Interviewer: The target is a bacterial NUDIX hydrolase: MTKPSPAKPAVSAGGVVWRRSPDGQVQVVVCGRQSEDSWGLPKGTPDAGESLEQTAQREVEEETGLRVRVGEKLGSIHYWFVAQGARYHKRVHHWLMEPVGGDLADHDAEFEDVVWMPIGEAARRLKFENERRMVRRAAAAVGVTV

The starting minibinder is: EVRIRYGEDPDVSRDEMREAIRIARESGNPMSLEEFLALAAALGATVRRQEVDGETIYLMVADDDDLEEFLLR

This is the structural model for those sequences.
Amino acid sequence: MTKPSPAKPAVSAGGVVWRRSPDGQVQVVVCGRQSEDSWGLPKGTPDAGESLEQTAQREVEEETGLRVRVGEKLGSIHYWFVAQGARYHKRVHHWLMEPVGGDLADHDAEFEDVVWMPIGEAARRLKFENERRMVRRAAAAVGVTV
Amino acid sequence: EVRIRYGEDPDVSRDEMREAIRIARESGNPMSLEEFLALAAALGATVRRQEVDGETIYLMVADDDDLEEFLLR
């Protein structure tokens, strides 16, 4: 092969970690900065040799301080950019997840805040529309109206 | 028929866009604006136009449901 192939789309993987509190409220993990009201879902890029599901689990565990069990896939979001003839395509895959250990206090220093947020609140407050949609898919999967 | 909106995109940060521009310039395999807008029209997606470090950027976002409907047609 005398020339490399065109660049592949960039990929990230993450998830919606959910729990039911003792009072029955469904909560999800969000990451960000409370001071800016800037919240998002945990995600990151693959290490060499990982499947996307493995990436999602590892990145969520690293970023949130939790250990998680990965459930069903919620879907993917695609981003395309064009700038003066240059193009970029990114895919972000999300899985439903449940906590099985760990502590949010051990979250990655990259984020100022990692918290449990009521799922209806997350469906409104996450910064990105497509992440809000992923939260709504998680709600449907766990049987909650949001 | 594509709707173009101005301003920062609620789904992508400026830092991510700067990185995307850097990577795209190195790829050497451009998509013309015309091809991009045709894809956006086929997906029914809104295209956002904004300026990042003196570069004009066009962005669209779609999810699996949008793409699946497109590919099945």
């Amino acid at each position: 092969m005398t020339k490399p192939s065109p660049a592949k789309p960039a990929v990230s993987a993450g998830g919606v970690v959910w729990r039911r509190s003792p009072d029955g409220q469904v909560q999800v993990v969000v990451c960000g900065r409370q001071s800016e009201d800037s919240w998002g879902l945990p995600k990151g890029t693959p290490d060499a040799g990982e499947s996307l599901e493995q990436t999602a689990q590892r990145e969520v565990e690293e970023e949130t301080g939790l250990r998680v069990r990965v459930g069903e896939k919620l879907g993917s979001i695609h981003y395309w950019f064009v700038a003066q003839g240059a193009r970029y395509h990114k895919r972000v895959h999300h899985w439903l997840m449940e906590p099985v250990g760990g502590d949010l206090a051990d979250h990655d220093a990259e984020f100022e805040d990692v918290v449990w947020m009521p799922i209806g609140e997350a469906a409104r407050r996450l910064k990105f529309e497509n992440e809000r949609r992923m939260v709504r898919r998680a709600a449907a999967a766990v049987g909650v109206t949001v | 028929e594509v709707r173009i909106r101005y301003g920062e995109d609620p789904d992508v940060s400026r830092d991510e866009m700067r990185e995307a521009i850097r990577i795209a310039r190195e790829s050497g395999n451009p998509m013309s604006l015309e091809e991009f807008l045709a894809l956006a029209a086929a997906l029914g997606a809104t295209v956002r136009r904004q300026e990042v470090d003196g570069e004009t950027i066009y962005l669209m976002v779609a999810d699996d449901d949008d793409l699946e409907e497109f590919l099945l047609r």

Designer: Every structure and every change in binding here is computed, not measured.

Interviewer: I'm worried Met31→Gln + Leu43→Ile might wreck binding. Should I be?

Designer: No, predicted binding hardly moves, so the baseline stays. The binder's loop residue Met31 rests against the target's Val82 and Arg87. Glutamine gives up Val82 but hydrogen-bonds to Arg87 and, through its backbone, Gly85. In helix 2, isoleucine meets the target's Trp80 as leucine does. Binder Asp11 loses a backbone hydrogen bond to Asn130, so gains and losses may cancel.

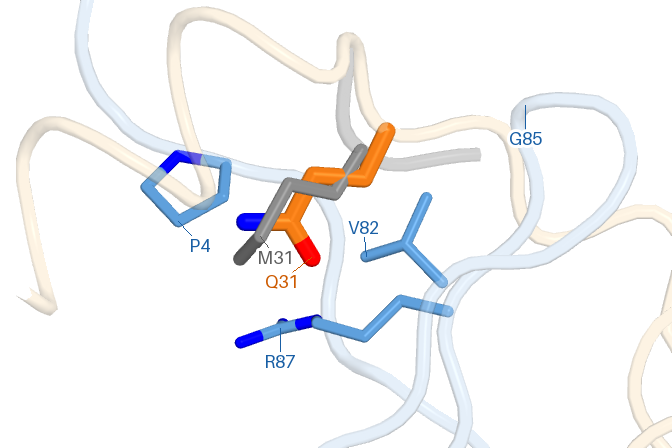
Met31→Gln near target Val82, Gly85 and Arg87, with the old side chain gray, the new orange and target residues blue. In every panel, a dashed line is a polar contact in that particular model; the discussion ignores those that don't recur across predictions.

Interviewer: Does Phe36→Arg leave binding better or worse than the baseline?

Designer: Worse, by prediction, so it is dropped. Phe36, in helix 2, lies against the target's Trp80 and Val82. The variant cannot be placed reliably, but a charged group probably suits that greasy patch poorly.

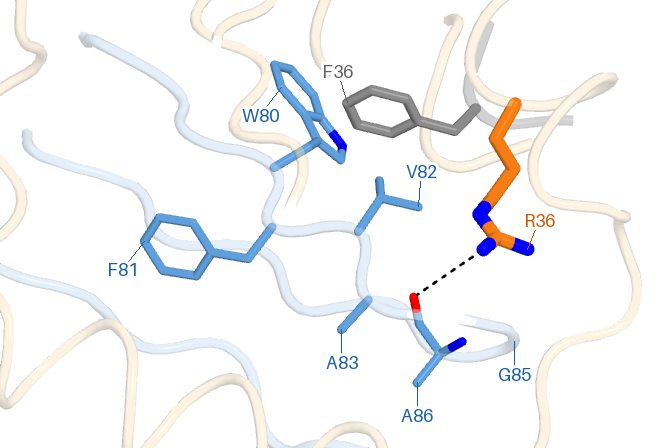
Phe36→Arg beside target Trp80 and Val82.

Interviewer: Does Ser27→Ile retain less affinity than the baseline?

Designer: Yes, it is expected to retain less, and serine stays. This loop residue only grazes the target's Ala7, and the variant's position is uncertain, so contacts don't explain the loss.

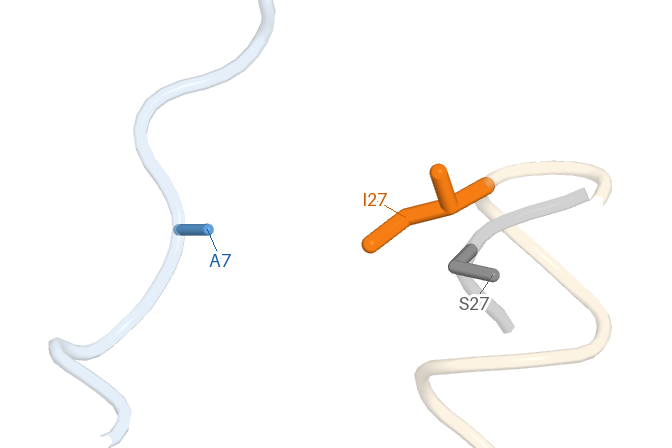
Ser27→Ile near target Ala7.

Interviewer: What does Ile57→Val do to binding?

Designer: Nothing, as far as the prediction can tell. Ile57, in strand 3, leans on the target's Phe81. Valine is a similar, smaller hydrophobe, though there is no trustworthy structure to show whether it still reaches. The baseline is unchanged.

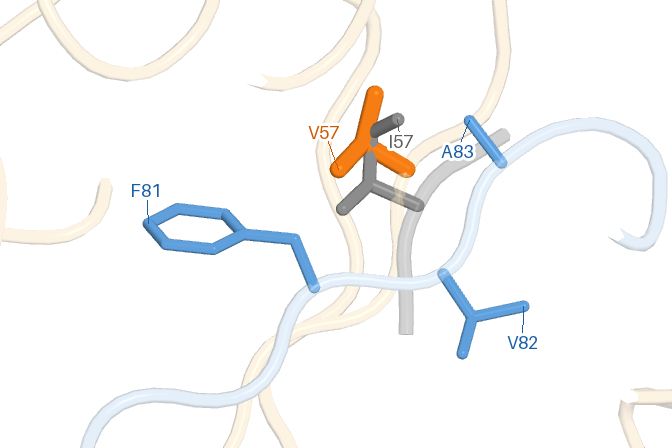
Ile57→Val near target Phe81, Val82 and Ala83.

Interviewer: Good or bad for binding: Val12→Ala + Glu16→His?

Designer: Bad, the prediction says, and neither is kept. Val12, in a loop, nestles against the target's Tyr79 and Phe81, while Glu16 in helix 1 forms a salt bridge with Lys90. The new arrangement is unclear. Alanine offers less hydrophobic surface and histidine lacks the negative charge, so either could be responsible.

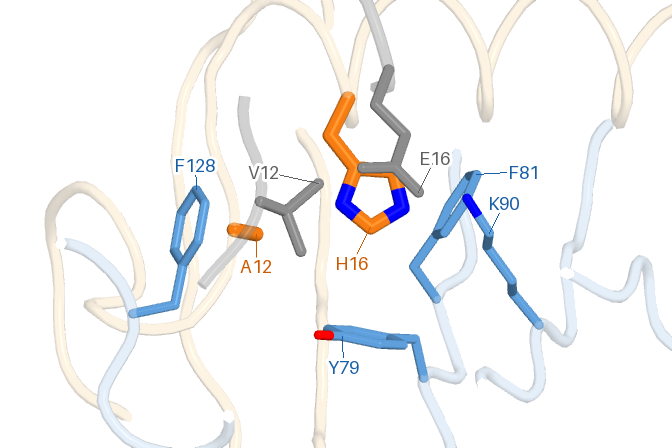
Val12→Ala + Glu16→His with target Tyr79, Phe81 and Lys90.

Interviewer: With Tyr58→Leu, would the binder hold on more firmly?

Designer: No, less firmly in the model, so tyrosine remains. Tyr58, in strand 3, pairs backbone to backbone with the target's Val82. Leucine could make that bond too, so contacts leave the decline unexplained. The variant has no dependable placement; perhaps the ring supports the binder's own fold.

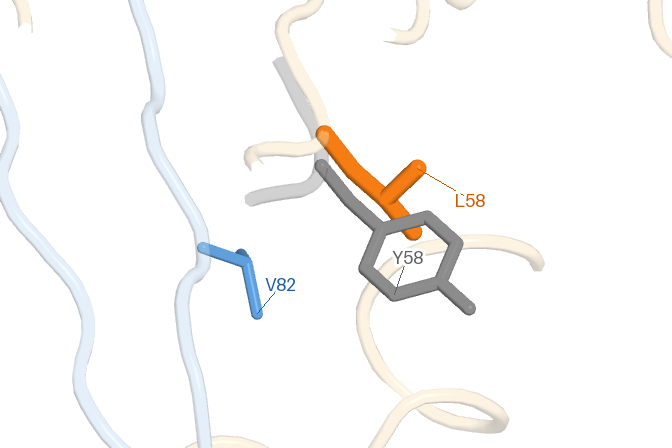
Tyr58→Leu opposite target Val82.

Interviewer: Should I worry about Tyr58→Arg + Asp65→Val?

Designer: Yes, binding is predicted to weaken, and the pair is discarded. The ring at the Val82 pairing goes again, and valine cannot replace the salt bridge from Asp65, in helix 3, to the target's Arg137. Either may matter, and the variant's contacts are uncertain.

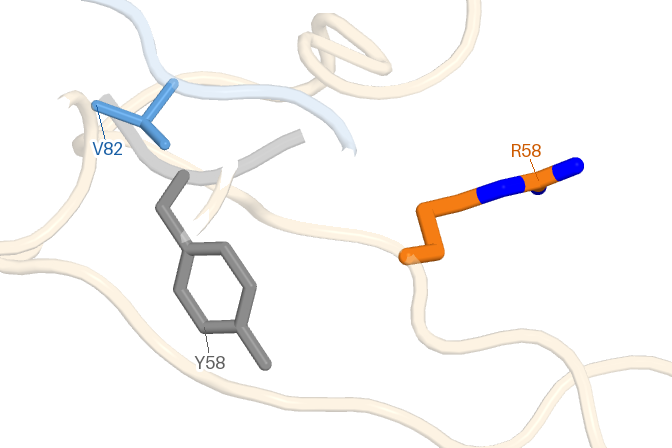
Tyr58→Arg near target Val82, laid onto the earlier design's pose.

Interviewer: Is binding better or worse with Ser27→Pro + Asp64→Ser?

Designer: Computed binding is worse, so the baseline stands. Asp64, in helix 3, hydrogen-bonds to the target's Ser76 and His78. Serine is shorter and uncharged, while proline could strain the loop near the target's Ala7. No convincing complex emerges, and I can't separate the effects.

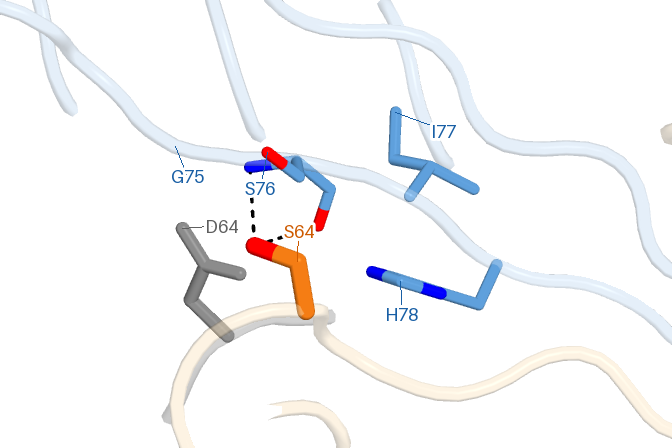
Asp64→Ser beside target Ser76, Ile77 and His78.

Interviewer: Does Ile57→Leu give up affinity?

Designer: No, it gains predicted affinity and becomes the baseline. Leucine meets the target's Phe81 just as isoleucine does. Elsewhere, binder Val61 gains contact with Asn130, Met17 leaves Phe81, and Asp11 loses its bond to the Asn130 backbone. Since valine at 57 looks neutral, shape may matter more than size: leucine branches farther from the backbone and may seat the strand differently.

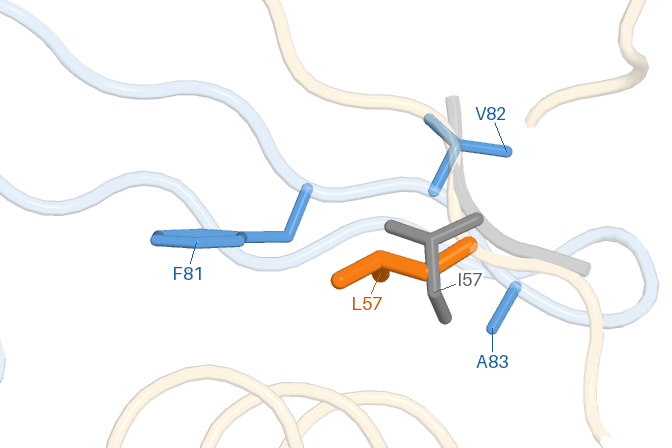
Ile57→Leu next to target Phe81, Val82 and Ala83.

Interviewer: A verdict on the effect of Ala62→Glu?

Designer: Decline, as modelled, so alanine stays. In strand 3, Ala62 pairs with the backbone of the target's His78 and tucks against Trp80. The variant's geometry is unresolved, but a long, charged side chain probably crowds that spot.

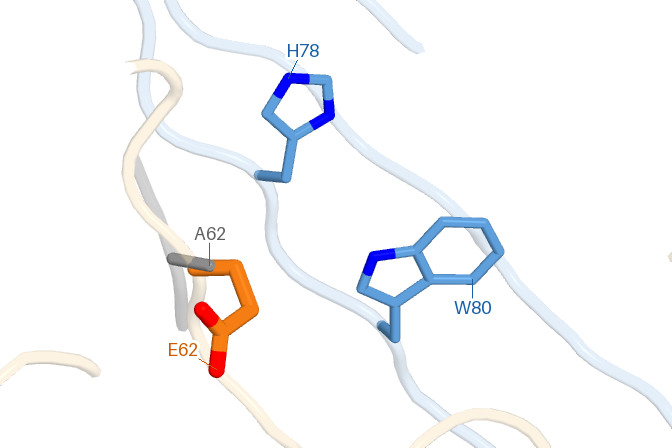
Ala62→Glu by target His78 and Trp80.

Interviewer: Is Phe36→Tyr + Tyr58→Glu good or bad?

Designer: Very bad for predicted binding, and both are dropped. Tyrosine adds a hydroxyl where Phe36 meets the target's hydrophobic Trp80 and Val82, and glutamate, a poor strand former, replaces the ring at the Val82 pairing. Both are plausible causes, with no reliable structure to consult.

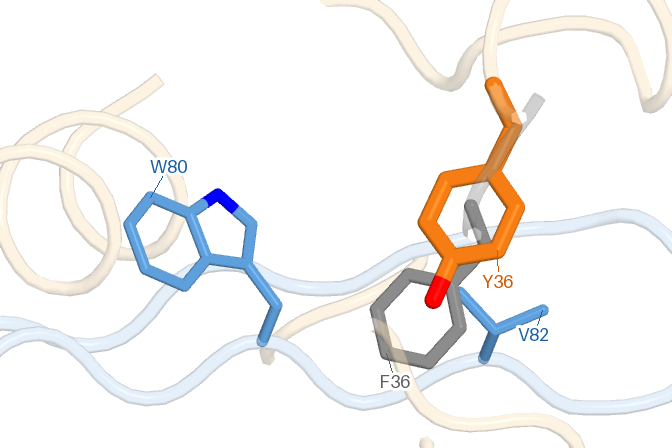
Phe36→Tyr near target Trp80 and Val82, laid onto the earlier design's pose.

Interviewer: Would Pro10→Leu + Ala24→Gly tighten the grip?

Designer: No, the computed grip is far looser, so the baseline holds. Pro10, in a loop, just brushes the target's Phe128, and Ala24 in helix 1 sits against Ala86 and Arg87. Where the variant settles is unclear. Both mutations add flexibility, and glycine also removes a contacting methyl group, which may contribute.

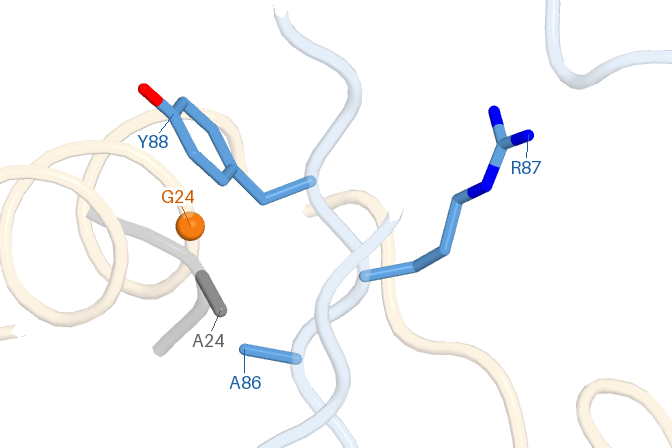
Ala24→Gly beside target Ala86, Arg87 and Tyr88.

Interviewer: Could Arg25→Ala damage binding?

Designer: Yes, it is predicted to, and arginine is retained. Either residue at this helix 1 position scarcely reaches the target's Gln84. The effect may be indirect: binder Ala24 loses contact with Arg87 and Val61 with Asn130, although Asp11 gains contact with Glu129.

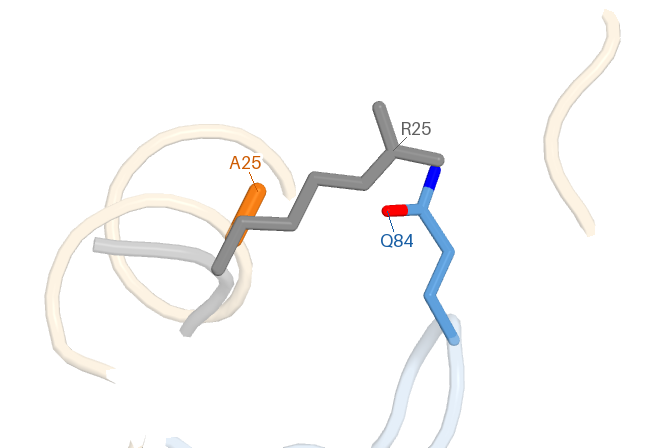
Arg25→Ala near target Gln84.

Interviewer: Better or worse with Asn29→Glu + Leu59→Val?

Designer: Better in the prediction, and this pair joins the baseline. Loop residue 29 keeps its backbone bond to the target's Arg87, and glutamate adds a salt bridge to it. In strand 3, Val59 keeps leucine's contact with Phe81 but not Tyr79. Binder Ala24 also loses Arg87, and Asp64 its bond to His78. The charge pairing is an appealing explanation, but valine also favors strands, and neither mutation appears alone.

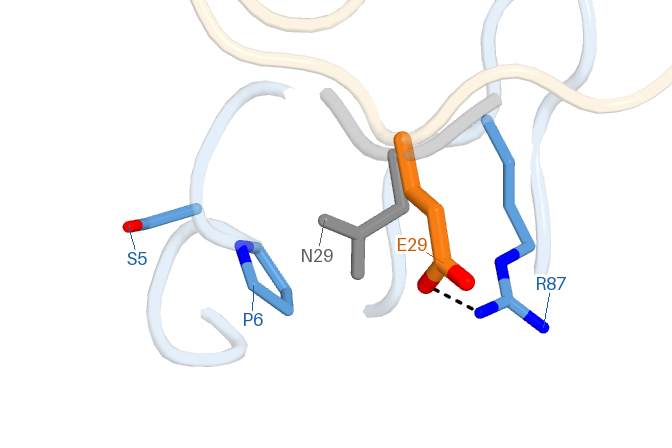
Asn29→Glu with target Ser5, Pro6 and Arg87.

Interviewer: Does Pro10→Leu + Ser13→Met retain less affinity?

Designer: Yes, far less by computation, so it is set aside. In this loop, Met13 presses on the target's Phe128, which serine only skims, while Leu10 remains as peripheral as proline. Binder Glu29 also packs against Arg87. Those added contacts don't explain the drop. Both variants carrying Pro10→Leu fare very poorly, hinting that proline's rigidity matters, though it is never changed alone.

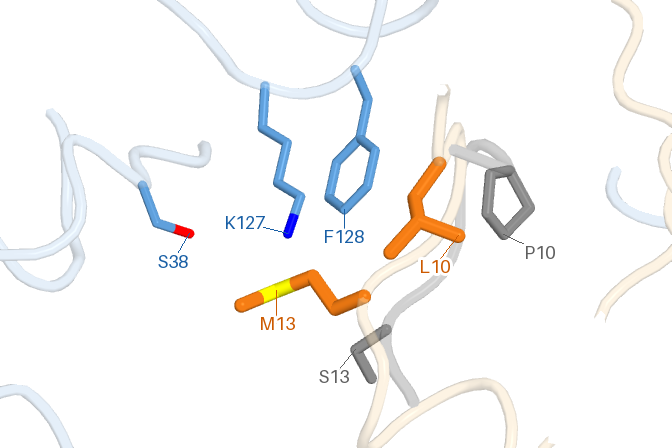
Pro10→Leu + Ser13→Met near target Ser38, Lys127 and Phe128.

Interviewer: Sum up Met60→Ala + Asp64→Glu.

Designer: Improvement, as predicted, making this the new baseline. In strand 3, Ala60 loses methionine's packing on the target's Trp80 but preserves the backbone pairing. Asp64 by now only bonds to Ser76 through the backbone; the longer glutamate also lies against Ser76 and His78 and hydrogen-bonds to His78. Binder Asp63 picks up Ile77 too. Extra reach may help, but relief of crowding at 60 could as well.

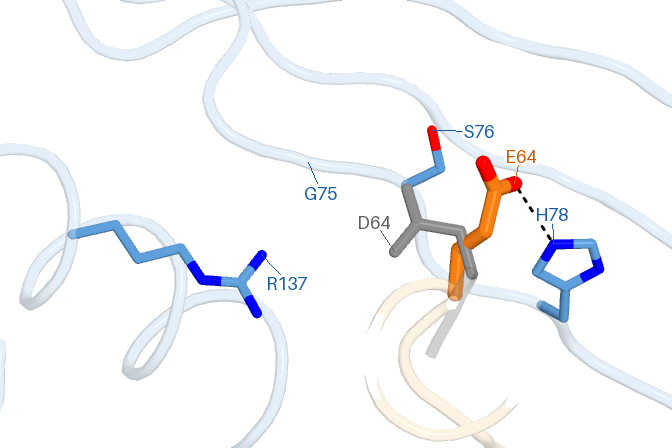
Asp64→Glu with target Ser76, His78 and Arg137.

Interviewer: Good or bad: Tyr58→Val + Val61→Phe?

Designer: Bad, with a large predicted loss, so neither is adopted. Val61, in strand 3, fits against the target's Tyr79, where phenylalanine may be too bulky. The tyrosine opposite Val82 is also gone. The variant's placement is too doubtful to say more.

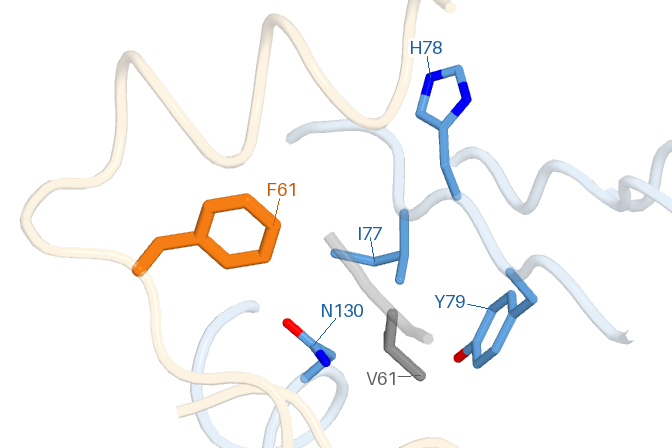
Val61→Phe among target Ile77, His78, Tyr79 and Asn130, laid onto the earlier design's pose.

Interviewer: Which design comes out best?

Designer: The one carrying Asn29→Glu + Ile57→Leu + Leu59→Val + Met60→Ala + Asp64→Glu. Its predicted binding is far better than the start's, with a confidently modelled interface: EVRIRYGEDPDVSRDEMREAIRIARESGEPMSLEEFLALAAALGATVRRQEVDGETLYVAVADEDDLEEFLLR

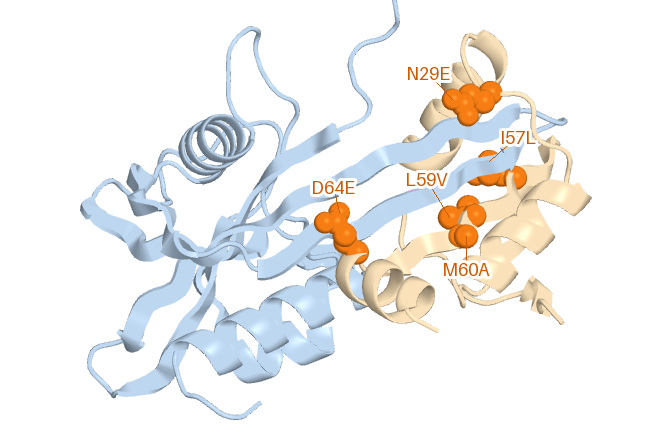
The final complex, target pale blue and binder pale orange, with side chains that differ from the start as orange spheres.

Interviewer: What does this target want from a binder?

Designer: The predictions favor a strand that pairs with its exposed sheet edge, binder residues 58, 60 and 62 meeting target Val82, Trp80 and His78. Alanine suits 62 and suffices at 60.

Around that, they favor hydrophobic cover for the target's aromatics: binder Phe36, Leu39 and Leu43 on Trp80; Val12, Ala20, Leu57 and Val59 on Phe81; Val12 and Val61 on Tyr79; and Ile23 on Tyr88.

At the rim they favor acids: binder Glu16 facing Lys90, Glu29 facing Arg87, and Asp63, Asp65 and Asp66 facing the Arg133 and Arg137 patch, with Glu64 hydrogen-bonding to His78 and Asp11 to Asn130.

They disfavor arginine at 36, glutamate at 62 and replacing Tyr58. Evidence against bulk at 61, glycine at 24 or losing Pro10 comes only from paired mutations. Even Arg25 and Ser27, which hardly meet the target, look best left alone.